Researcher: The target is a DUF1292 domain-containing protein, or possibly one domain of it: MSVSIKEAAMRRDEEGSYVGKTVFELEGHKAGYEINFFSKKGKDWDYSLSFADEPGSEELFLELDARLEEDDELFDLLLDAALDAEQA

The starting binder is a nanobody, numbered sequentially along its chain: QVQLVESGGGSVQAGGSLRLSCAASGSISSINAMGWFRQAPGKEREGVAALRLAFERAYYADSVKGRFTVSLDNAKNTVYLQMNSLKPEDTALYYCAAMQFFRSFKNTEANVDYWGQGTQVTVSA

Backbone model:
Amino acid sequence: MSVSIKEAAMRRDEEGSYVGKTVFELEGHKAGYEINFFSKKGKDWDYSLSFADEPGSEELFLELDARLEEDDELFDLLLDAALDAEQA
Amino acid sequence: QVQLVESGGGSVQAGGSLRLSCAASGSISSINAMGWFRQAPGKEREGVAALRLAFERAYYADSVKGRFTVSLDNAKNTVYLQMNSLKPEDTALYYCAAMQFFRSFKNTEANVDYWGQGTQVTVSA
Repeated sequence: MSVSIKEAAMRRDEEGSYVGKTVFELEGHKAGYEINFFSKKGKDWDYSLSFADEPGSEELFLELDARLEEDDELFDLLLDAALDAEQA
Repeated sequence: QVQLVESGGGSVQAGGSLRLSCAASGSISSINAMGWFRQAPGKEREGVAALRLAFERAYYADSVKGRFTVSLDNAKNTVYLQMNSLKPEDTALYYCAAMQFFRSFKNTEANVDYWGQGTQVTVSA
């Protein structure tokens, strides 16, 4: 599955927690996506997934959401984009 | 601010059923997942079930799969936990939780944004 990163950011909040974002597109998906990341210490990460602009297929969204839970390769690719943006 | 009000706890015999309710109010537009945690005496609080609100995708701890069902009433902003085939080891204080972010129960207690007050569930042998 080919991933195209459109935007990425990562910041620290006042408590020192990490708050990140990656906006991306997937081959075969018409809708773009935004994933938002949260971690208190930068080790364990939670997320929220949404459509970036216009809503797309609910079925494809649910498939992607399920994959983000279990597929560390995809999750880490998206997270690393956000982490790399912090160092910029 | 988000307020979470639990109800429905109580005492039942093993094999019985209970249904917990959690009504959410306030600034709920930022909440993306709601769920249930529990804490038995002398144990750490653990995840039980969670629901992503957008498409109502449910998640369960292994110990409750097939026995518990989490669901949402959008009209009332209320999340339910239907607990069937209850066992004495299900005895605990059950907390409603609301989260902006959720991936797995390993992480989730630290990232819970709002907690309810807890409702006691007691299952006797």

What is the site like?

Modeller: It spans the target's strands around F38, D46 and Y47, the loop from K40 to W45, and an acidic helical stretch including D65 and E69. All structures and binding effects here are computed, not measured.

Researcher: What is the verdict on F101W in the binder?

Modeller: Unfavourable; predicted binding goes down. F101, in CDR3, rests against the target's N36, F37, F38, D46, Y47 and S48. With tryptophan the binder cannot be placed reliably, perhaps because the larger ring does not fit.

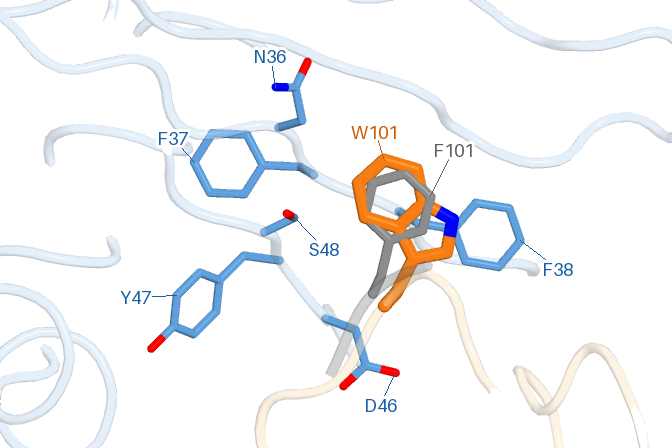
F101W beside target N36, F38 and Y47, with the old side chain gray, the new one orange and target residues blue. Throughout, dashed lines are the polar contacts of just the one model drawn; the text goes by what most predictions agree on, which may be fewer bonds.

Researcher: Is the R57K variant a stronger binder?

Modeller: No, it is predicted to be weaker. R57, in CDR2, touches target A66, hydrogen-bonds to the L62 backbone and forms a salt bridge with E69. Lysine keeps the charge but leaves the binding position uncertain, so arginine's broader bonding group may matter.

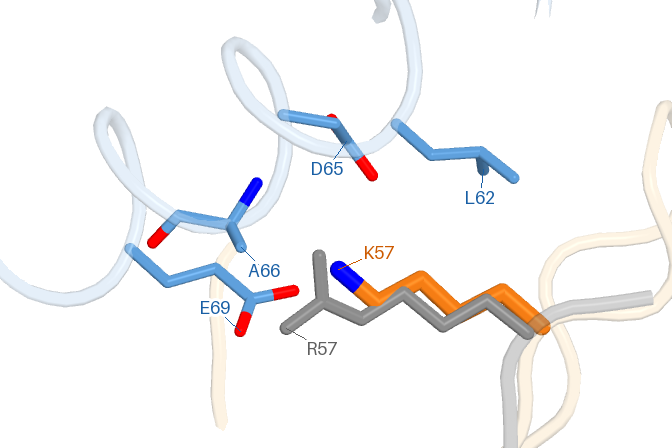
R57K with target L62, D65, A66 and E69.

Researcher: After A33V+S104T, does the binder attach better?

Modeller: Yes, it is predicted to, and this becomes the best design so far. Position 33, in CDR1, has no lasting target contact either way, and 104, in CDR3, only grazes target D46. Elsewhere, binder R52 gains a hydrogen bond to the target's Y47 backbone and T108 gains one to D46, while N111 stops resting against D46. The effect looks indirect, and neither change can be credited alone.

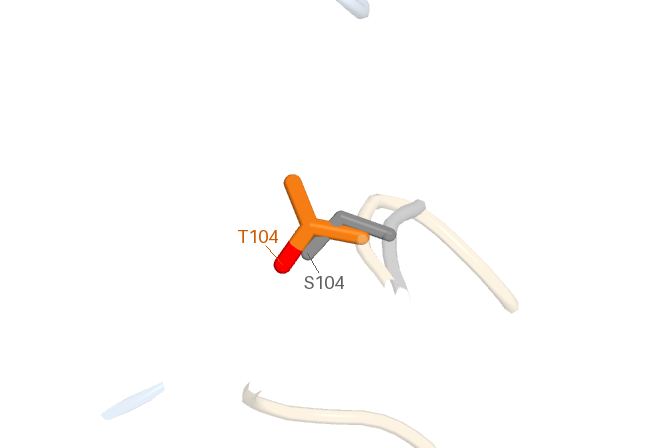
S104T, with no target residue near enough to draw.

Researcher: Is binding enhanced by R103L?

Modeller: No, predicted binding is greatly diminished. R103, in CDR3, lies against target Y47, E69 and F75, hydrogen-bonds to the L68 and E69 backbones and forms a salt bridge with D72. Leucine cannot make those polar links, which probably explains why no dependable complex emerges.

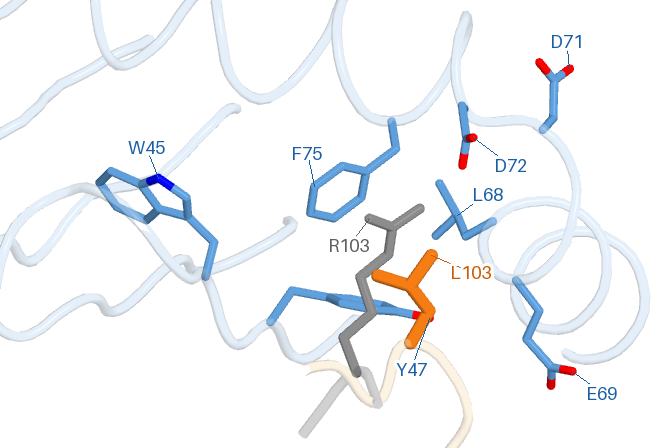
R103L among target Y47, L68, E69, D72 and F75.

Researcher: How does E109D alter recognition of the target?

Modeller: Predicted recognition improves, and the change is kept. E109, in CDR3, has no persistent contact, while aspartate sits near target D44, a like charge that would normally repel it. Binder N107 gains a hydrogen bond to target D46 as T108 loses its own. The loop may settle differently, but these contacts do not clearly explain the gain.

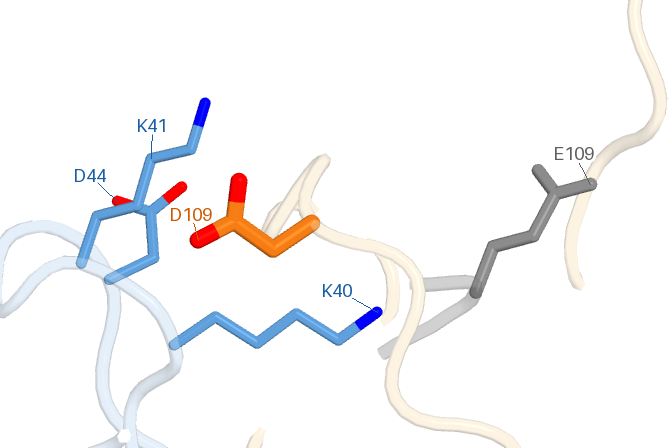
E109D near target K40, K41 and D44, with the old binder overlaid on the new pose.

Researcher: How would you judge F101L?

Modeller: Unfavourable; computed binding drops sharply. Leucine is still hydrophobic, but the pose becomes unreliable. Phenylalanine's flat ring presumably covers the target strands around F38 and Y47 in a way a branched chain cannot.

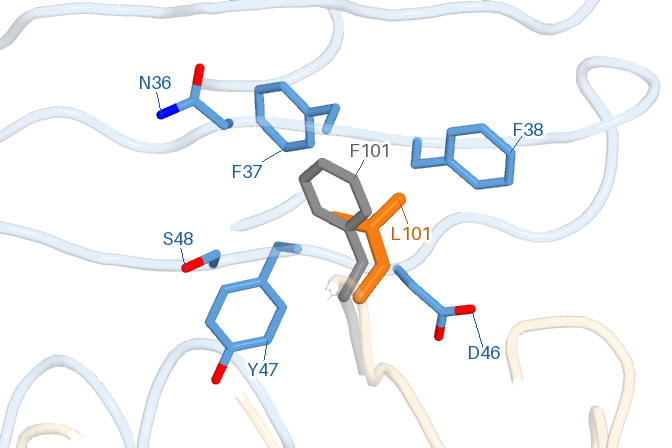
F101L overlaid on the earlier pose, beside target N36, F38 and Y47.

Researcher: Does A58P make a stronger binder?

Modeller: Yes, stronger in the prediction, so it carries forward. Neither residue at this CDR2 position holds a contact with the target. Proline might stiffen the backbone between binder R57 and Y59, which both reach the target helix, but that is conjecture.

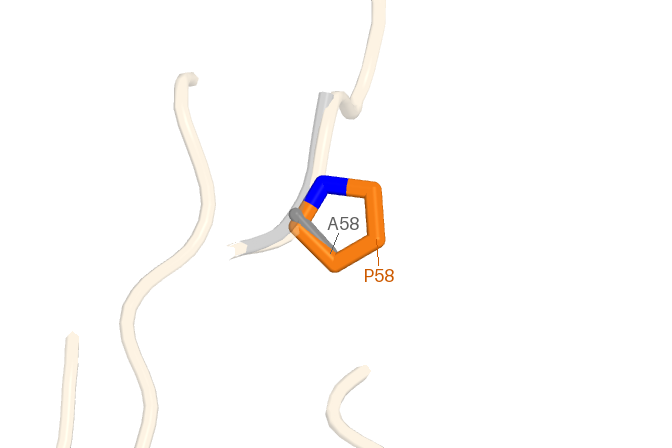
A58P, with no target residue within drawing range.

Researcher: Does the binder attach better after A110G?

Modeller: Yes, modelled attachment is better, and glycine joins the best design so far. A110, in CDR3, bonds to target K40 in the starting design but has no stable contact by this stage. G110 restores that hydrogen bond through its own backbone, plausibly because glycine lets the loop turn more freely.

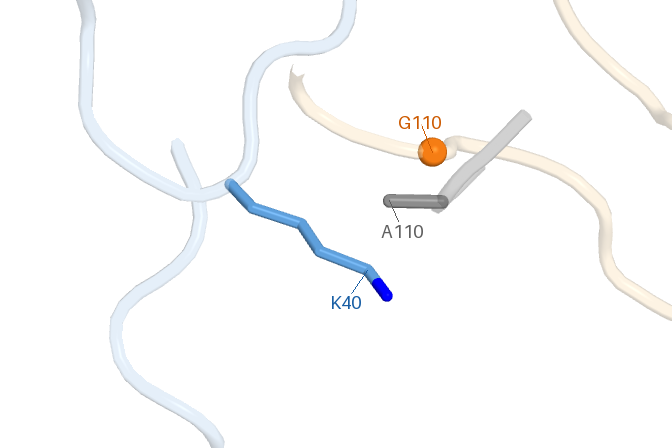
A110G next to target K40.

Researcher: Does F101S enhance binding?

Modeller: No, expected binding is much diminished, with no trustworthy placement. Small, polar serine probably leaves bare most of the strand surface that the ring covers.

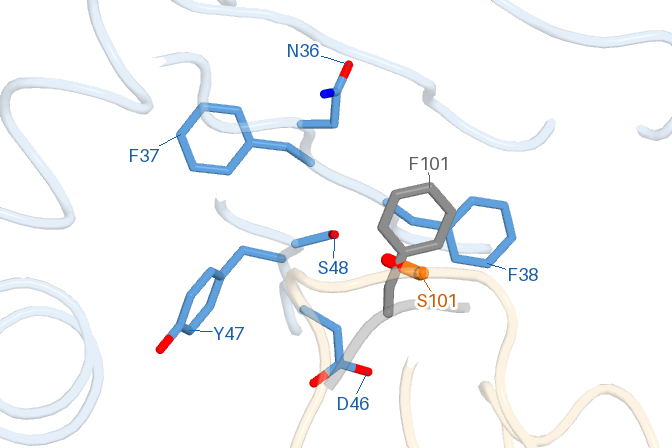
F101S overlaid on the earlier pose, facing target F38, Y47 and S48.

Researcher: How does R57K alter recognition in the best design so far?

Modeller: Predicted recognition worsens greatly. Here R57 lies along target L62, D65 and A66, hydrogen-bonds to the D65 backbone and forms salt bridges with D65 and E69. Lysine retains both bridges and the L62 contact, but loses the backbone bond and the close fit against D65 and A66. Again, charge alone seems insufficient.

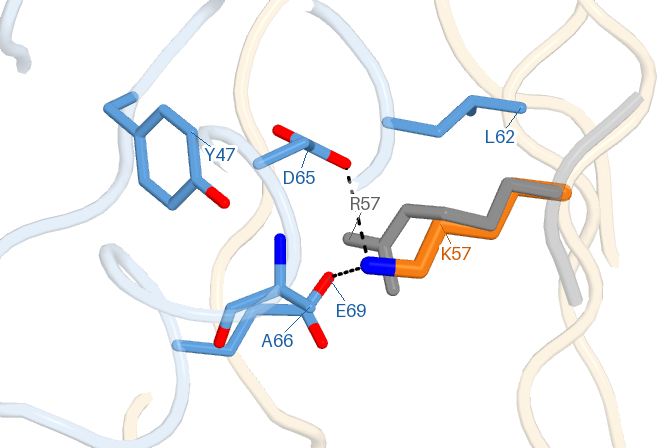
R57K alongside target L62, D65, A66 and E69.

Researcher: What is your verdict on R52E+R103L?

Modeller: Unfavourable; predicted binding falls steeply, and the binder has no settled position. R52, in CDR2, rests on and hydrogen-bonds to target Y47, and forms salt bridges with D65 and E69. Glutamate would face those acids with a like charge, while leucine gives up R103's bridge to target D72. R103L is already damaging alone, so R52E's share is unknown.

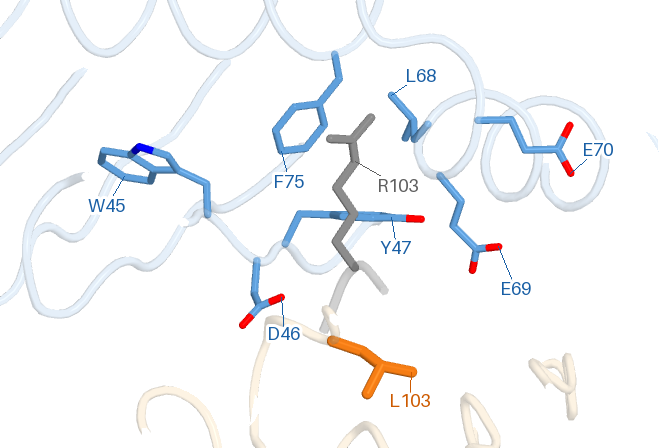
R103L from the double variant, overlaid on the earlier pose near target Y47, E69 and F75.

Researcher: Is the F101R variant a stronger binder?

Modeller: No, it is computed to be far weaker, without a convincing pose. Arginine might seem suited to target D46, but the patch also includes the aromatic F37, F38 and Y47. A flexible, charged chain is apparently a poor substitute for the ring.

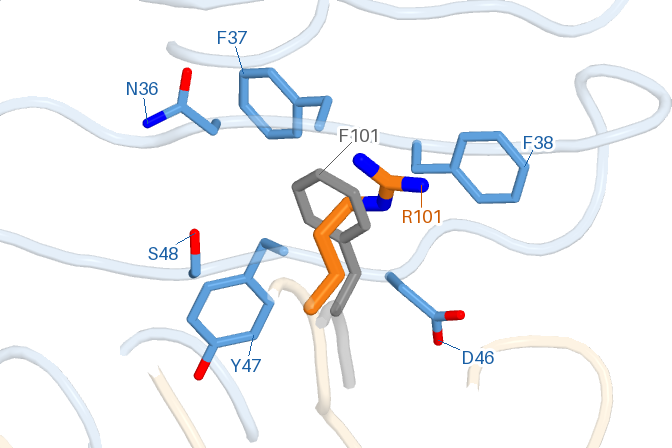
F101R with target F37, F38, D46 and Y47.

Researcher: With R52F, does the binder attach better?

Modeller: No, it is predicted to attach much less well, and its placement is doubtful. A ring could in principle lean on target Y47, but cannot replace the hydrogen bond or the bridges to D65 and E69. This acidic spot appears to need a positive partner.

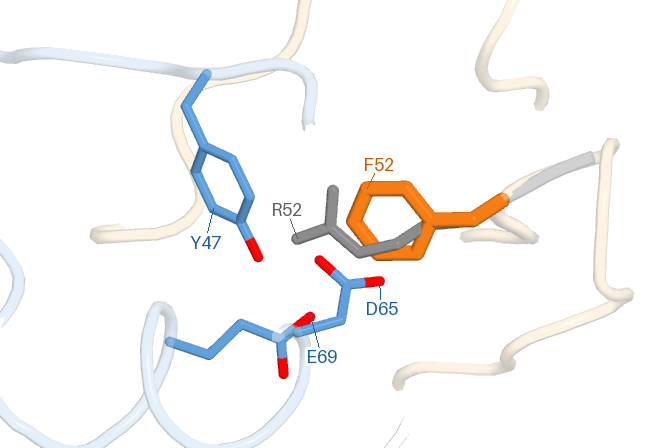
R52F overlaid on the earlier pose, by target Y47, D65 and E69.

Researcher: Is binding enhanced by N107H?

Modeller: No, modelled binding is greatly diminished. N107, in CDR3, rests against target D44 and hydrogen-bonds to D46 and the W45 backbone. Histidine keeps all of these, so the contacts do not account for the loss.

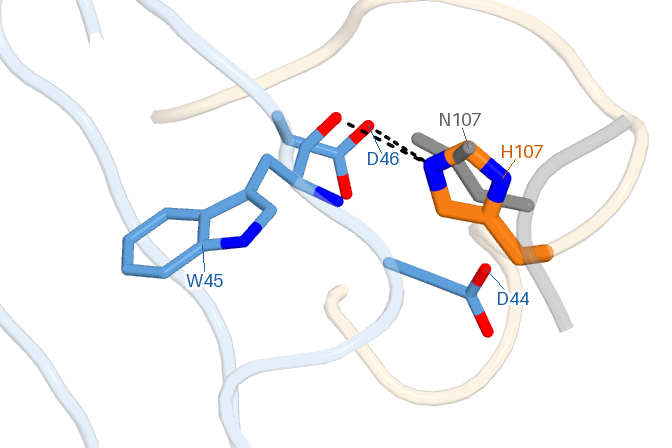
N107H against target D44, W45 and D46.

Researcher: What does D109W+N111W do to recognition?

Modeller: Predicted recognition becomes far worse, with no credible arrangement. By now binder D109 touches target D44 and hydrogen-bonds to its backbone and to S39. N111, also in CDR3, fits against target F38 and D46 and hydrogen-bonds to D46. Two bulky rings probably crowd this polar network, though their effects cannot be separated.

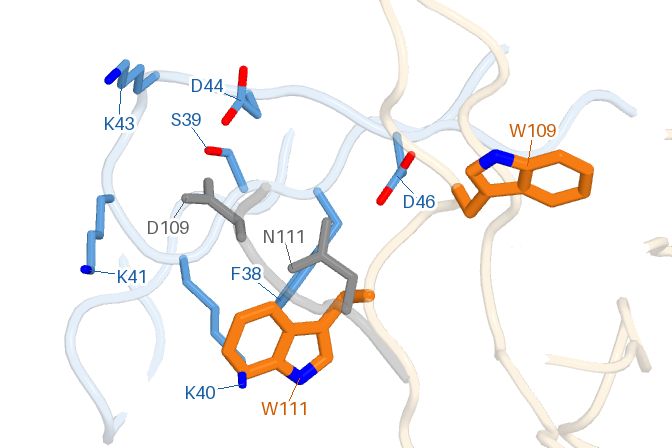
D109W+N111W overlaid on the earlier pose, near target F38, S39, D44 and D46.

Researcher: How do you rate V33A+F55T?

Modeller: Unfavourable; expected binding goes far down, and the pose is uncertain. V33A reverses an earlier change at a position without regular target contact. F55, in CDR2, nestles against target F51, E58, F61 and L62, a largely hydrophobic patch that threonine would cover poorly. That is a plausible cause, but the pair does not isolate it.

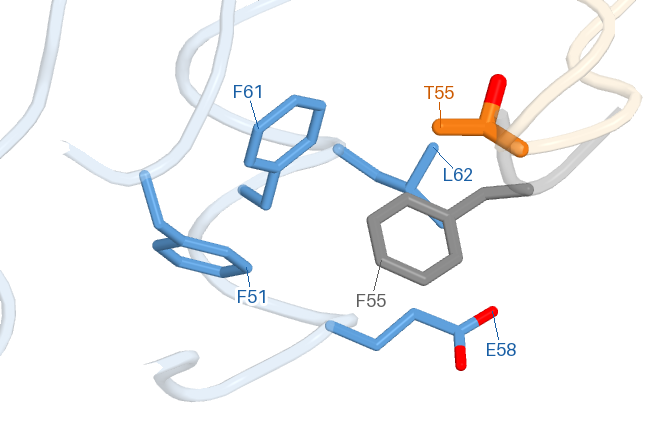
F55T from the double variant, overlaid on the earlier pose by target F51, E58, F61 and L62.

Researcher: Does F55H give a stronger binder?

Modeller: No, a much weaker one in the prediction, with no well-defined placement. Histidine keeps a ring but is smaller and more polar, suggesting that target F51, F61 and L62 prefer a fully hydrophobic partner.

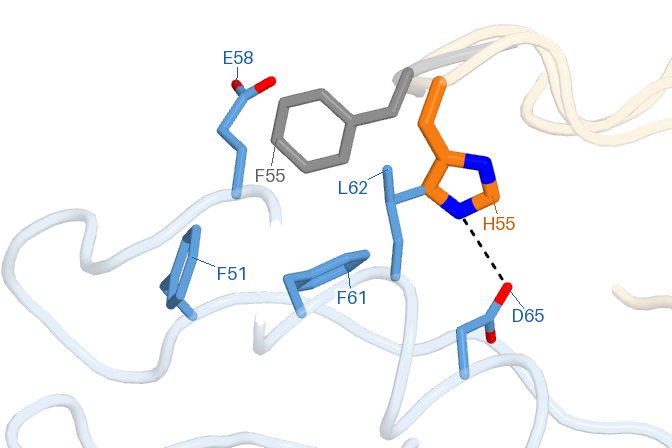
F55H beside target F51, E58, F61 and L62.

Researcher: Which design is best overall?

Modeller: The one carrying A33V+A58P+S104T+E109D+A110G, which has a confidently modelled interface and is predicted to bind far better than the start: QVQLVESGGGSVQAGGSLRLSCAASGSISSINVMGWFRQAPGKEREGVAALRLAFERPYYADSVKGRFTVSLDNAKNTVYLQMNSLKPEDTALYYCAAMQFFRTFKNTDGNVDYWGQGTQVTVSA

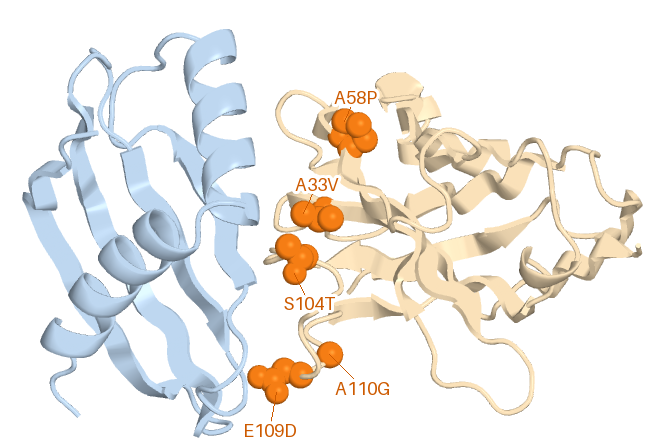
The final complex, with the target pale blue, the binder pale orange and side chains that differ from the start as orange spheres.

Researcher: What does this target want from a binder?

Modeller: The predictions favour arginines at binder positions 52 and 57, facing target D65 and E69, and at 103, reaching D72. They favour phenylalanine at 101 on the strands and at 55 against target F51, F61 and L62. Binder F102 also pairs its backbone with that of target Y47, and N32 hydrogen-bonds to S48.

Along the target's S39 to D46 stretch, the preference is for compact residues that hydrogen-bond: binder N107, T108, D109, G110 and N111. The predicted gains come from modest changes around the main contacts, including proline at 58 and the V33 and T104 pair. Avoid removing the arginines' charge, swapping the phenylalanines or adding bulk to that CDR3 segment. Even similar-looking replacements, such as lysine at 57 or tryptophan at 101, are predicted to weaken binding.